# A nanobody against a family 19 glycoside hydrolase

The target was the catalytic domain of a cyanobacterial glycoside hydrolase family 19 protein: MGKTDHGRGPIELSWNYNYGQVGEALGVDLLANPDLVKLDGAIAFQTALWFWMTPQTPKPSCHAVMTGGWMPSPDDVSKGRAPGFGMTINIINGGLECSIPTNDKVRDRVGFYERFTQMLGVSMGENVYCDRMAHY

The starting nanobody was: QVQLQESGGGLVQAGGSLRLSCAASGSLSNLYQVGWYRQAPGKEREFVAGIASGGITNYADSVKGRFTISRDNDTVYLQMNSLKPEDTAVYYCAALPRYYRRDSGVVLYWGQGTQVTVSS

Computed backbone of the complex, before any changes:
């Protein structure tokens, strides 16, 4: 196998693993029918919620990160990882969006986060970006 | 700057109980999370339990159901029940501040540690 397979290994392996886990949780065969995630609005939404709520070792769940249910290890701290919205970006798509200067995709995520925290009357908190955070 | 002081360690028989305390020199409102880590000889430091400023708790699987973390004003407690020889370690209090300087990044503050020894 080529270098491209290795470079895609962790993220692509995690994605296939997640499809199996989500499919089992939802009662649909997403490994056999991955396009259901795009074509069925209810499955698409449920898939996103499952992903947000489910830890994928060594990653905590985004839910735990934002609710205080995750305390970073000394190794995580040394890598700039801490609770906050930026850590959720790292969990979701860190390989493409973190450890680099903040791009438009991240600015869009943060823009929505800012709007919704304002609507709810809550602080955005610390660690909103992931540009100085080691990606997974 | 936060200074953390652990107390309550000691010798205890297997099956016994011990209560650790972690006093912070500043207000706990300046801390996002306070927790306990432990390090046995020859092993890496491992997470034990944590409590966030909102009261949400988190436990390592190895201590769930036996240990309880709680807080009161400027002190965080770890109630350790049904202690096992495997719980023998130096226990460290650690704190994650609520606010960081952007230029210094994320830091954990550490206490000096307190020895817990569980005899069989």
């Amino acid at each position: 196998m080529g270098k491209t397979d290795h470079g895609r290994g962790p993220i692509e392996l995690s994605w296939n693993y997640n499809y199996g886990q989500v499919g089992e949780a939802l009662g649909v065969d997403l490994l056999a029918n991955p396009d259901l995630v795009k074509l069925d609005g209810a499955i698409a939404f449920q898939t996103a919620l499952w992903f947000w709520m489910t830890p994928q070792t060594p990653k905590p769940s985004c839910h735990a990160v934002m609710t205080g249910g995750w305390m970073p290890s000394p190794d995580d701290v040394s890598k700039g990882r801490a609770p906050g919205f930026g850590m959720t970006i790292n969990i979701i798509n860190g390989g493409l969006e973190c450890s680099i200067p903040t791009n438009d995709k991240v600015r869009d995520r943060v823009g929505f986060y800012e709007r919704f925290t304002q609507m709810l009357g809550v602080s955005m908190g610390e660690n909103v970006y992931c540009d100085r955070m080691a990606h997974y | 700057q936060v200074q953390l002081q652990e107390s309550g360690g000691g010798l205890v028989q297997a099956g016994g109980s011990l209560r650790l305390s972690c006093a912070a020199s500043g207000s706990l409102s300046n801390l996002y999370q306070v927790g306990w880590y432990r390090q046995a000889p020859g092993k890496e430091r491992e997470f034990v339990a944590g409590i966030a400023s909102g009261g949400i708790t988190n436990y390592a699987d190895s201590v769930k159901g036996r240990f309880t973390i709680s807080r009161d004003n400027d002190t965080v407690y770890l109630q350790m029940n049904s202690l096992k020889p495997e719980d023998t370690a130096v226990y460290y209090c650690a704190a994650l501040p609520r606010y960081y300087r952007r230029d210094s990044g994320v830091v954990l503050y550490w206490g000096q540690g307190t020895q817990v020894t569980v005899s069989s």

## The site

The starting design covered the target stretch from Gly68 to Pro83, rich in exposed backbone and small nonpolar surfaces. Binder Gln33 and CDR2 met the Gly68–Trp70 loop, while framework residues Tyr37, Phe47 and Trp110 lay against target Met71 and Pro74. CDR3 spanned the target's Val77–Pro83 patch and reached Glu126 and Asn127.

All structures and outcomes here reflect a prediction model's reading of the interface, and none was measured. Numbering is sequential along each chain, not an antibody scheme. Substitutions were always in the binder, and each variant was built on and compared with the current lead.

## CDR3 and the Val77 patch

Tyr100Thr/Leu108Thr came out far behind the starting design in the prediction. Tyr100 had rested on target Glu126 and Asn127, and Leu108 on Val77. The variant could not be placed reliably, perhaps because the shorter threonines offered too little nonpolar surface.

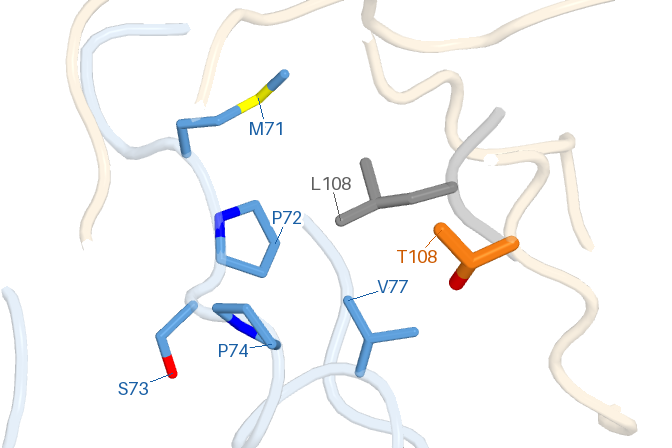
Leu108Thr near target Pro74 and Val77, with the old side chain gray, the new one orange and the target blue. Each close-up shows one of several predicted models, with close polar atoms joined by dashes; a bond that most other predictions lack is treated as absent in the text.

Asn58Ser/Val106Pro was predicted to be beneficial and became the current lead. Ser58 still touched target Gly69 but lost asparagine's hydrogen bond to its backbone. Pro106 covered target Val77, Gly80 and Ala82 as valine had, and may have stiffened CDR3. New hydrogen bonds joined binder Gln33 to the Met71 backbone and binder Tyr100 to Asn127.

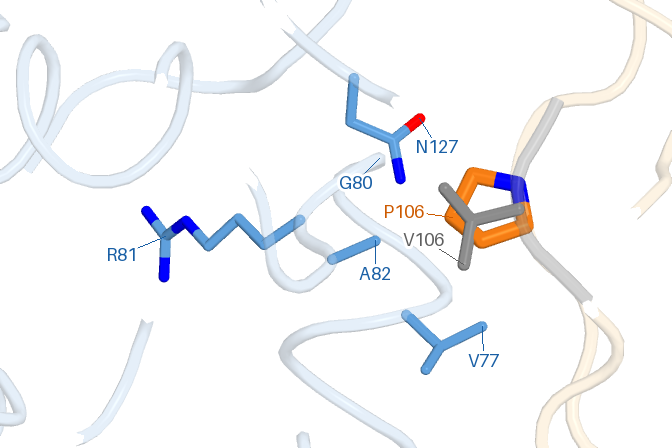
Val106Pro beside target Val77, Gly80 and Ala82.

For Gln33Pro/Pro106Glu, the predicted effect was strongly negative, and no dependable pose emerged. Proline could not replace the hydrogen bonds from Gln33 to the backbone of target Gly68, Trp70 and Met71. Glutamate also brought charge to the nonpolar Val77 patch, so either change could have been responsible.

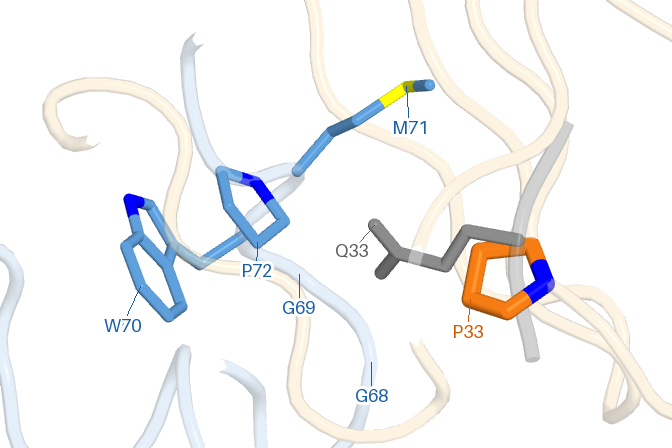
Gln33Pro laid onto the earlier pose, by target Gly68, Trp70 and Met71.

Tyr32Ser/Ser58Arg/Leu96Glu fell far behind in the prediction, with its placement uncertain. Tyr32 had no stable contact in this lead, and Ser58 lay against target Gly69, where arginine might not fit. Leu96 had covered target Pro72 and Pro83, whose rings would offer a carboxylate no partner.

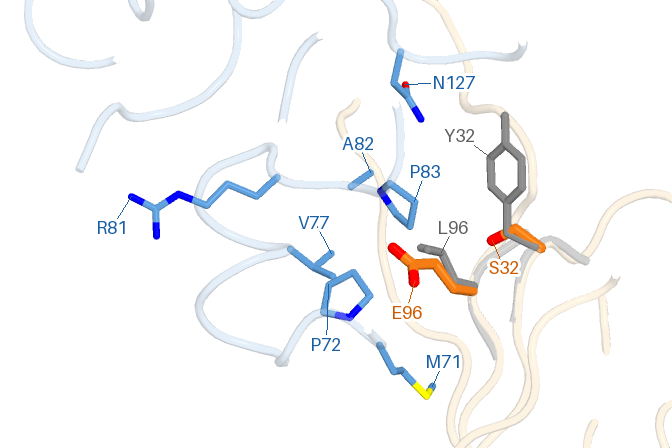
Leu96Glu and Tyr32Ser laid onto the earlier pose, near target Pro72, Pro83 and Asn127.

Tyr100Phe/Pro106Ser was predicted to be highly deleterious. Phenylalanine lacked the hydroxyl available for Tyr100's hydrogen bond to target Asn127, and serine put a flexible, polar residue at the Val77 patch. The model found no convincing arrangement, leaving the two effects unseparated.

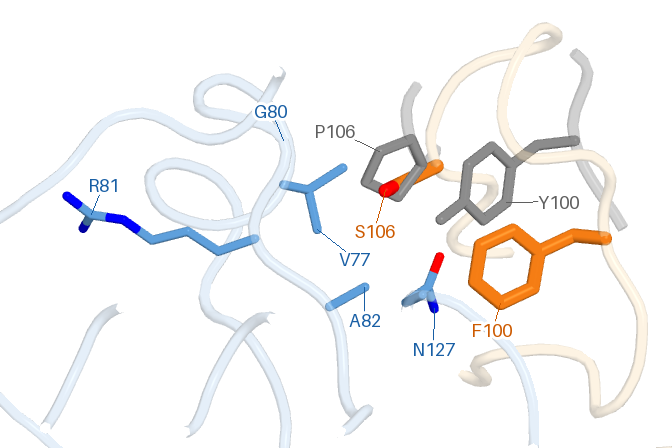
Pro106Ser and Tyr100Phe near target Val77, Ala82 and Asn127.

The predicted effect of Ser58Thr/Pro106Asp was also sharply negative, with no trustworthy pose. Threonine added only a methyl group beside target Gly69. Aspartate, costly to strip of water against target Val77 and Ala82, seemed the likelier problem.

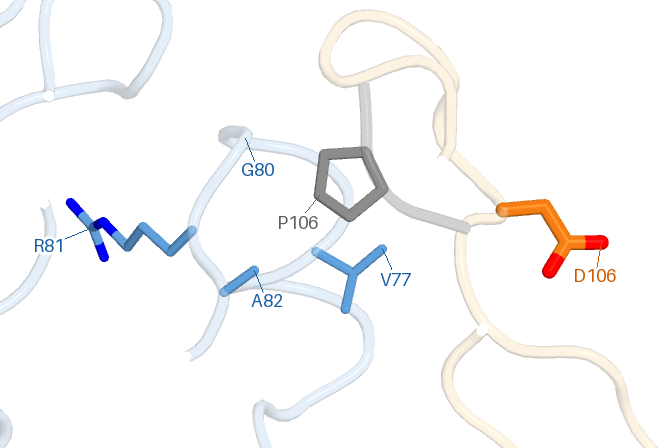
Pro106Asp laid onto the earlier pose, by target Val77, Gly80 and Ala82.

Ala52Pro/Pro106Leu came out far behind in the prediction and did not dock consistently. Proline may have distorted CDR2 where Ala52 met target Gly68. Leucine kept position 106 nonpolar, but might have been too long for a spot that had accepted valine and proline.

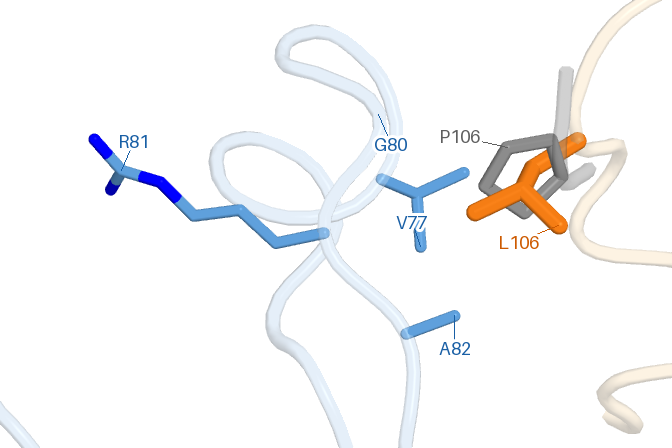
Pro106Leu facing target Val77, Gly80 and Ala82.

## Thr67–Gly69 and the neighboring contacts

Gly54Asn/Ile56Val/Tyr99Ser came out ahead in the prediction and was carried forward. Asn54 formed a hydrogen bond to the backbone of target Thr67, where glycine had made no lasting contact. Val56 kept isoleucine's contact with target Gly68 but not Thr67, and neither residue at 99 engaged the target steadily. The added bond plausibly helped, although binder Gln33 lost its bond to Trp70.

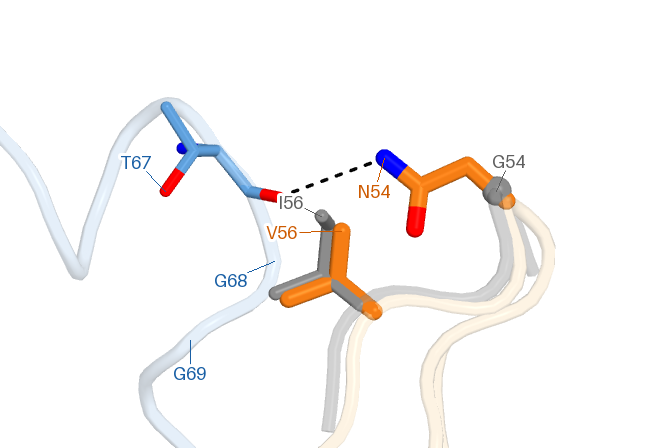
Ile56Val and Gly54Asn beside target Thr67, Gly68 and Gly69.

Leu96Met/Asp103Glu was predicted to be neutral and was not kept. Methionine preserved the packing on target Pro72 and Pro83 and added Ala82, suggesting some latitude among nonpolar chains here. Either acid at 103 only grazed target Arg132.

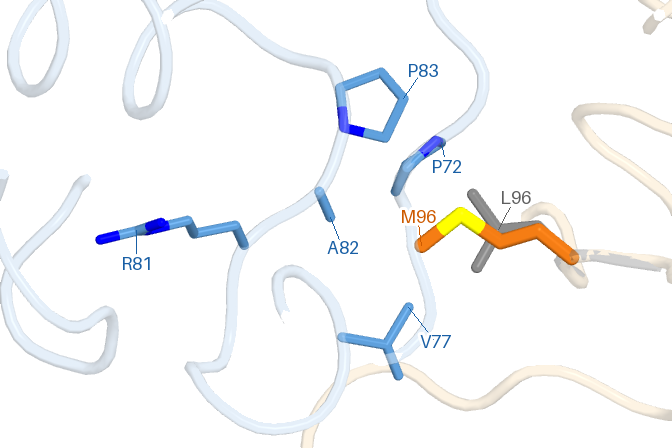
Leu96Met near target Pro72, Ala82 and Pro83.

Ala52Glu/Ser58Arg had a strongly negative predicted effect and left the pose unresolved. Small side chains had sat directly against target Gly68 and Gly69. Glycines let a partner approach the backbone closely, so long, charged replacements probably lacked room.

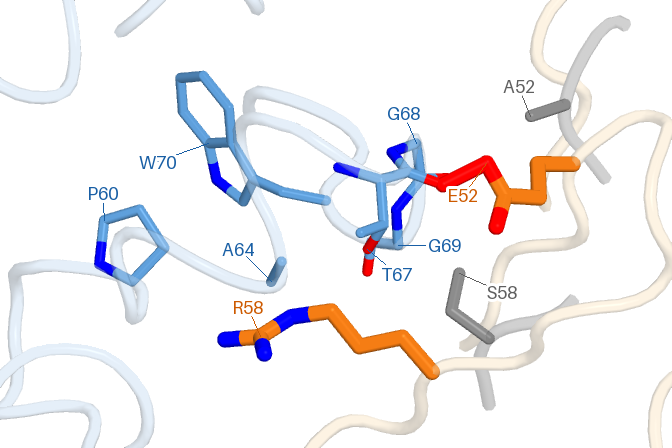
Ser58Arg and Ala52Glu along target Thr67, Gly68 and Gly69.

Gln33Asn/Arg98Ala was predicted to be severely deleterious, without a credible pose. Arg98 had only brushed target Glu126, whereas Gln33 had bonded to the backbone of target Gly68 and Met71. Asparagine kept the amide but, being a methylene shorter, may not have reached.

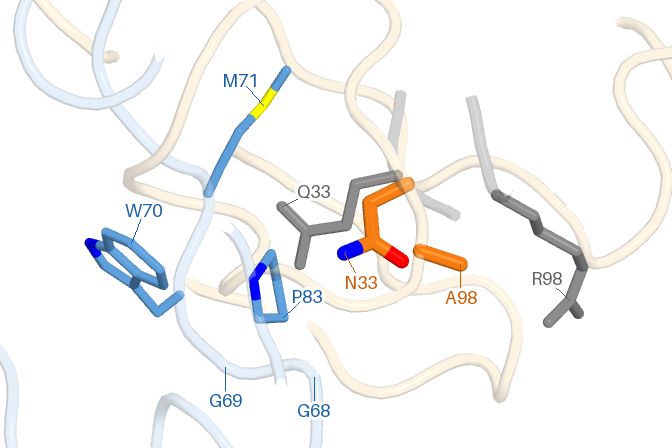
Gln33Asn and Arg98Ala laid onto the earlier pose, with target Gly68, Met71 and Pro83.

## CDR1 and the Met71 surface

The predicted effect of Tyr32Leu/Gly105Pro was positive, making it the current lead. Tyr32 had by then been packing on target Pro83; leucine only skimmed Pro83, Glu126 and Asn127. Position 105 had no persistent contact before or after.

The gains lay elsewhere, perhaps through a reshaped CDR3. Binder Arg98 formed a salt bridge with Glu126, binder Arg102 settled against Tyr129, and binder Gln33 regained its bond to Trp70. Hydrogen bonds from binder Tyr100 to Asn127 and from the binder's Arg102 backbone to Arg132 disappeared.

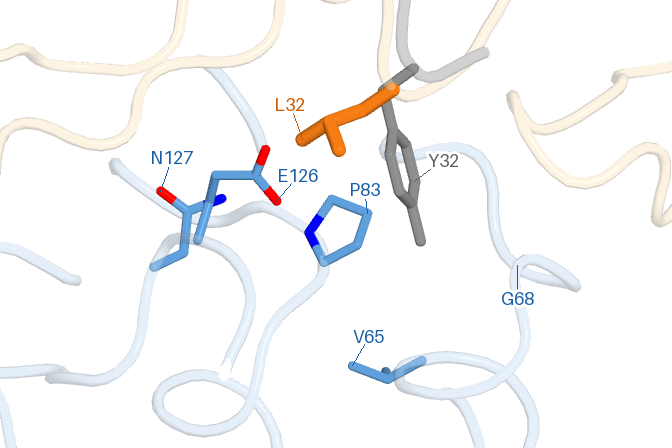
Tyr32Leu near target Pro83, Glu126 and Asn127.

Gln33Phe/Gly50Tyr/Leu108Ile finished far behind in the prediction. Phe33 packed broadly but lost glutamine's backbone hydrogen bonds, while Ile108 kept leucine's contacts with target Pro74 and Val77. Gly50 had hardly reached target Met71; tyrosine packed on it and bonded to the Gly69–Met71 backbone. However, the pose moved, binder Tyr37 and Phe47 left Met71, and Tyr37 lost its bond to the target's Pro72 backbone.

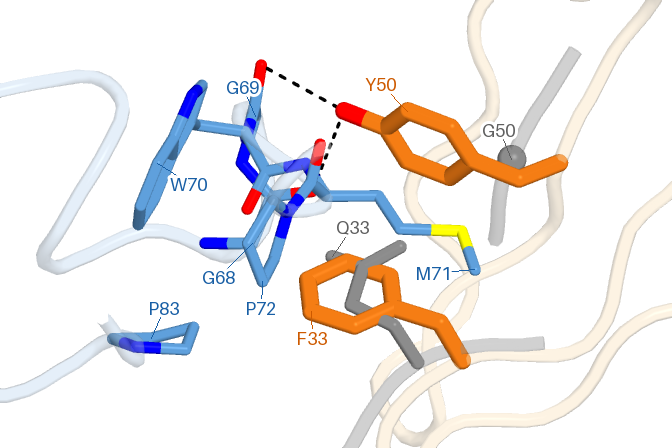
Gln33Phe and Gly50Tyr by target Gly68, Trp70 and Met71.

Gly50Tyr/Val56Arg was likewise predicted to be highly deleterious. Tyr50 bonded to the target's Gly68–Trp70 backbone, and Arg56 extended valine's Gly68 contact to Thr67 and Gly69, hydrogen-bonding to Thr67. Yet binder Gln33 lost its bond to Gly68, and binder Tyr37 and Phe47 again left Met71. That repeated loss suggested that tyrosine at 50 displaced framework packing worth more than its own contacts.

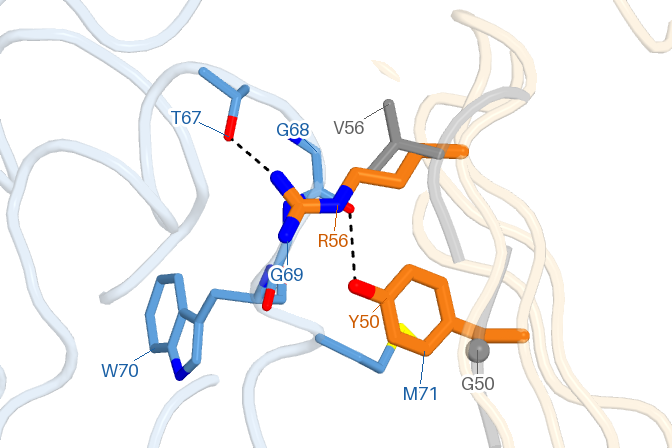
Gly50Tyr and Val56Arg against target Thr67 through Met71.

## From the acidic edge to the glycine loop

Arg98Val/Arg102His/Leu108Trp had a large negative predicted effect, and its position on the target was indeterminate. Binder Arg98 had paired with target Glu126. Binder Arg102 had paired with target Asp131, bonded to Thr102 and lain on Tyr129. Neither replacement offered arginine's reach or dependable charge, and tryptophan may have crowded target Pro74 and Val77.

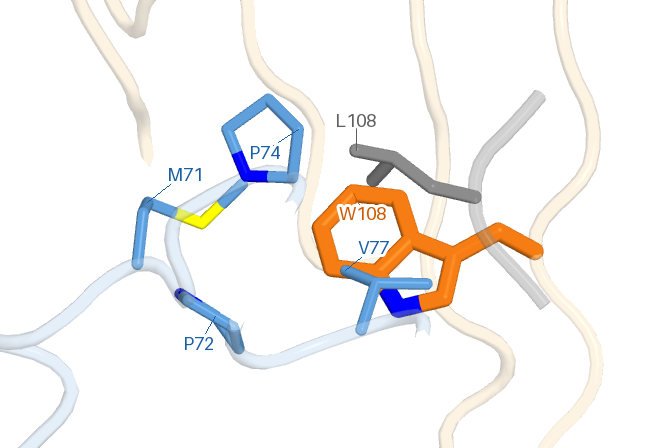
Leu108Trp near target Pro74 and Val77.

Gln33Asn/Leu108Ile also came out far behind in the prediction, with no settled pose. Isoleucine had preserved the contacts with target Pro74 and Val77 in an earlier variant. Suspicion therefore fell mainly on shortening Gln33, which had bonded to target Gly68 and Trp70.

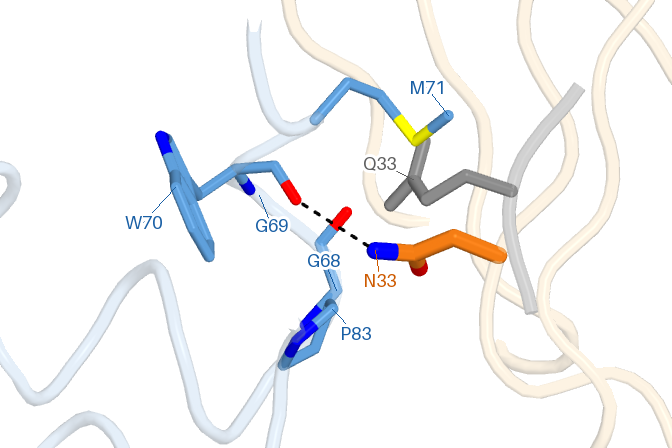
Gln33Asn beside target Gly68, Trp70 and Met71.

Val56Ile/Ser58Asn/Tyr100Lys was predicted to be neutral, so the current lead stayed. Ile56 touched target Gly68 as valine had, and Asn58 restored the hydrogen bond to the Gly69 backbone without evident net gain. Neither tyrosine nor lysine at 100 held a contact, which probably explained the tolerance there.

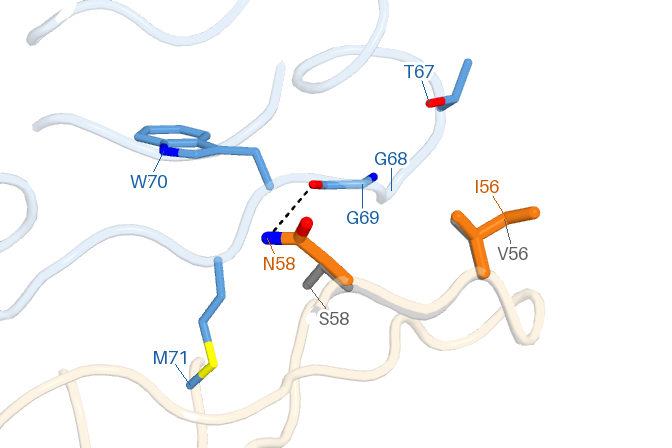
Val56Ile and Ser58Asn near target Gly68 and Gly69.

## What the target wants

The best design carried Tyr32Leu/Gly54Asn/Ile56Val/Asn58Ser/Tyr99Ser/Gly105Pro/Val106Pro. It came out far ahead of the start in the prediction, with a confidently modelled interface: QVQLQESGGGLVQAGGSLRLSCAASGSLSNLLQVGWYRQAPGKEREFVAGIASNGVTSYADSVKGRFTISRDNDTVYLQMNSLKPEDTAVYYCAALPRSYRRDSPPVLYWGQGTQVTVSS

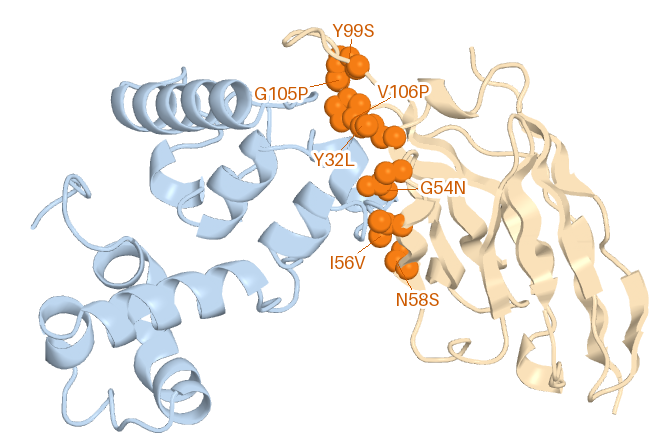
The final complex, with the target pale blue, the binder pale orange and side chains that differ from the start as orange spheres.

Every variant combined substitutions, so individual preferences remained inferences. At the center, the predictions favored Gln33 bonding to the target backbone, with Tyr37 and Phe47 enclosing target Met71 and Gly50 leaving them room. Along target Thr67–Gly69, they favored Ala52, Asn54 as a hydrogen-bond partner, valine or isoleucine at 56, and serine or asparagine at 58.

The target's Pro72–Pro83 surface was best matched by nonpolar residues: leucine or methionine at 96, compact Pro106, Leu108 and Trp110. At the acidic edge, the favored design paired binder Arg98 and Arg102 with target Glu126 and Asp131.

The predictions argued against replacing Gln33, putting bulk at 50, crowding the target's glycines with long charged chains, or placing polar groups at 96, 106 or 108. Extra contacts did not pay when the packing around target Met71 was lost.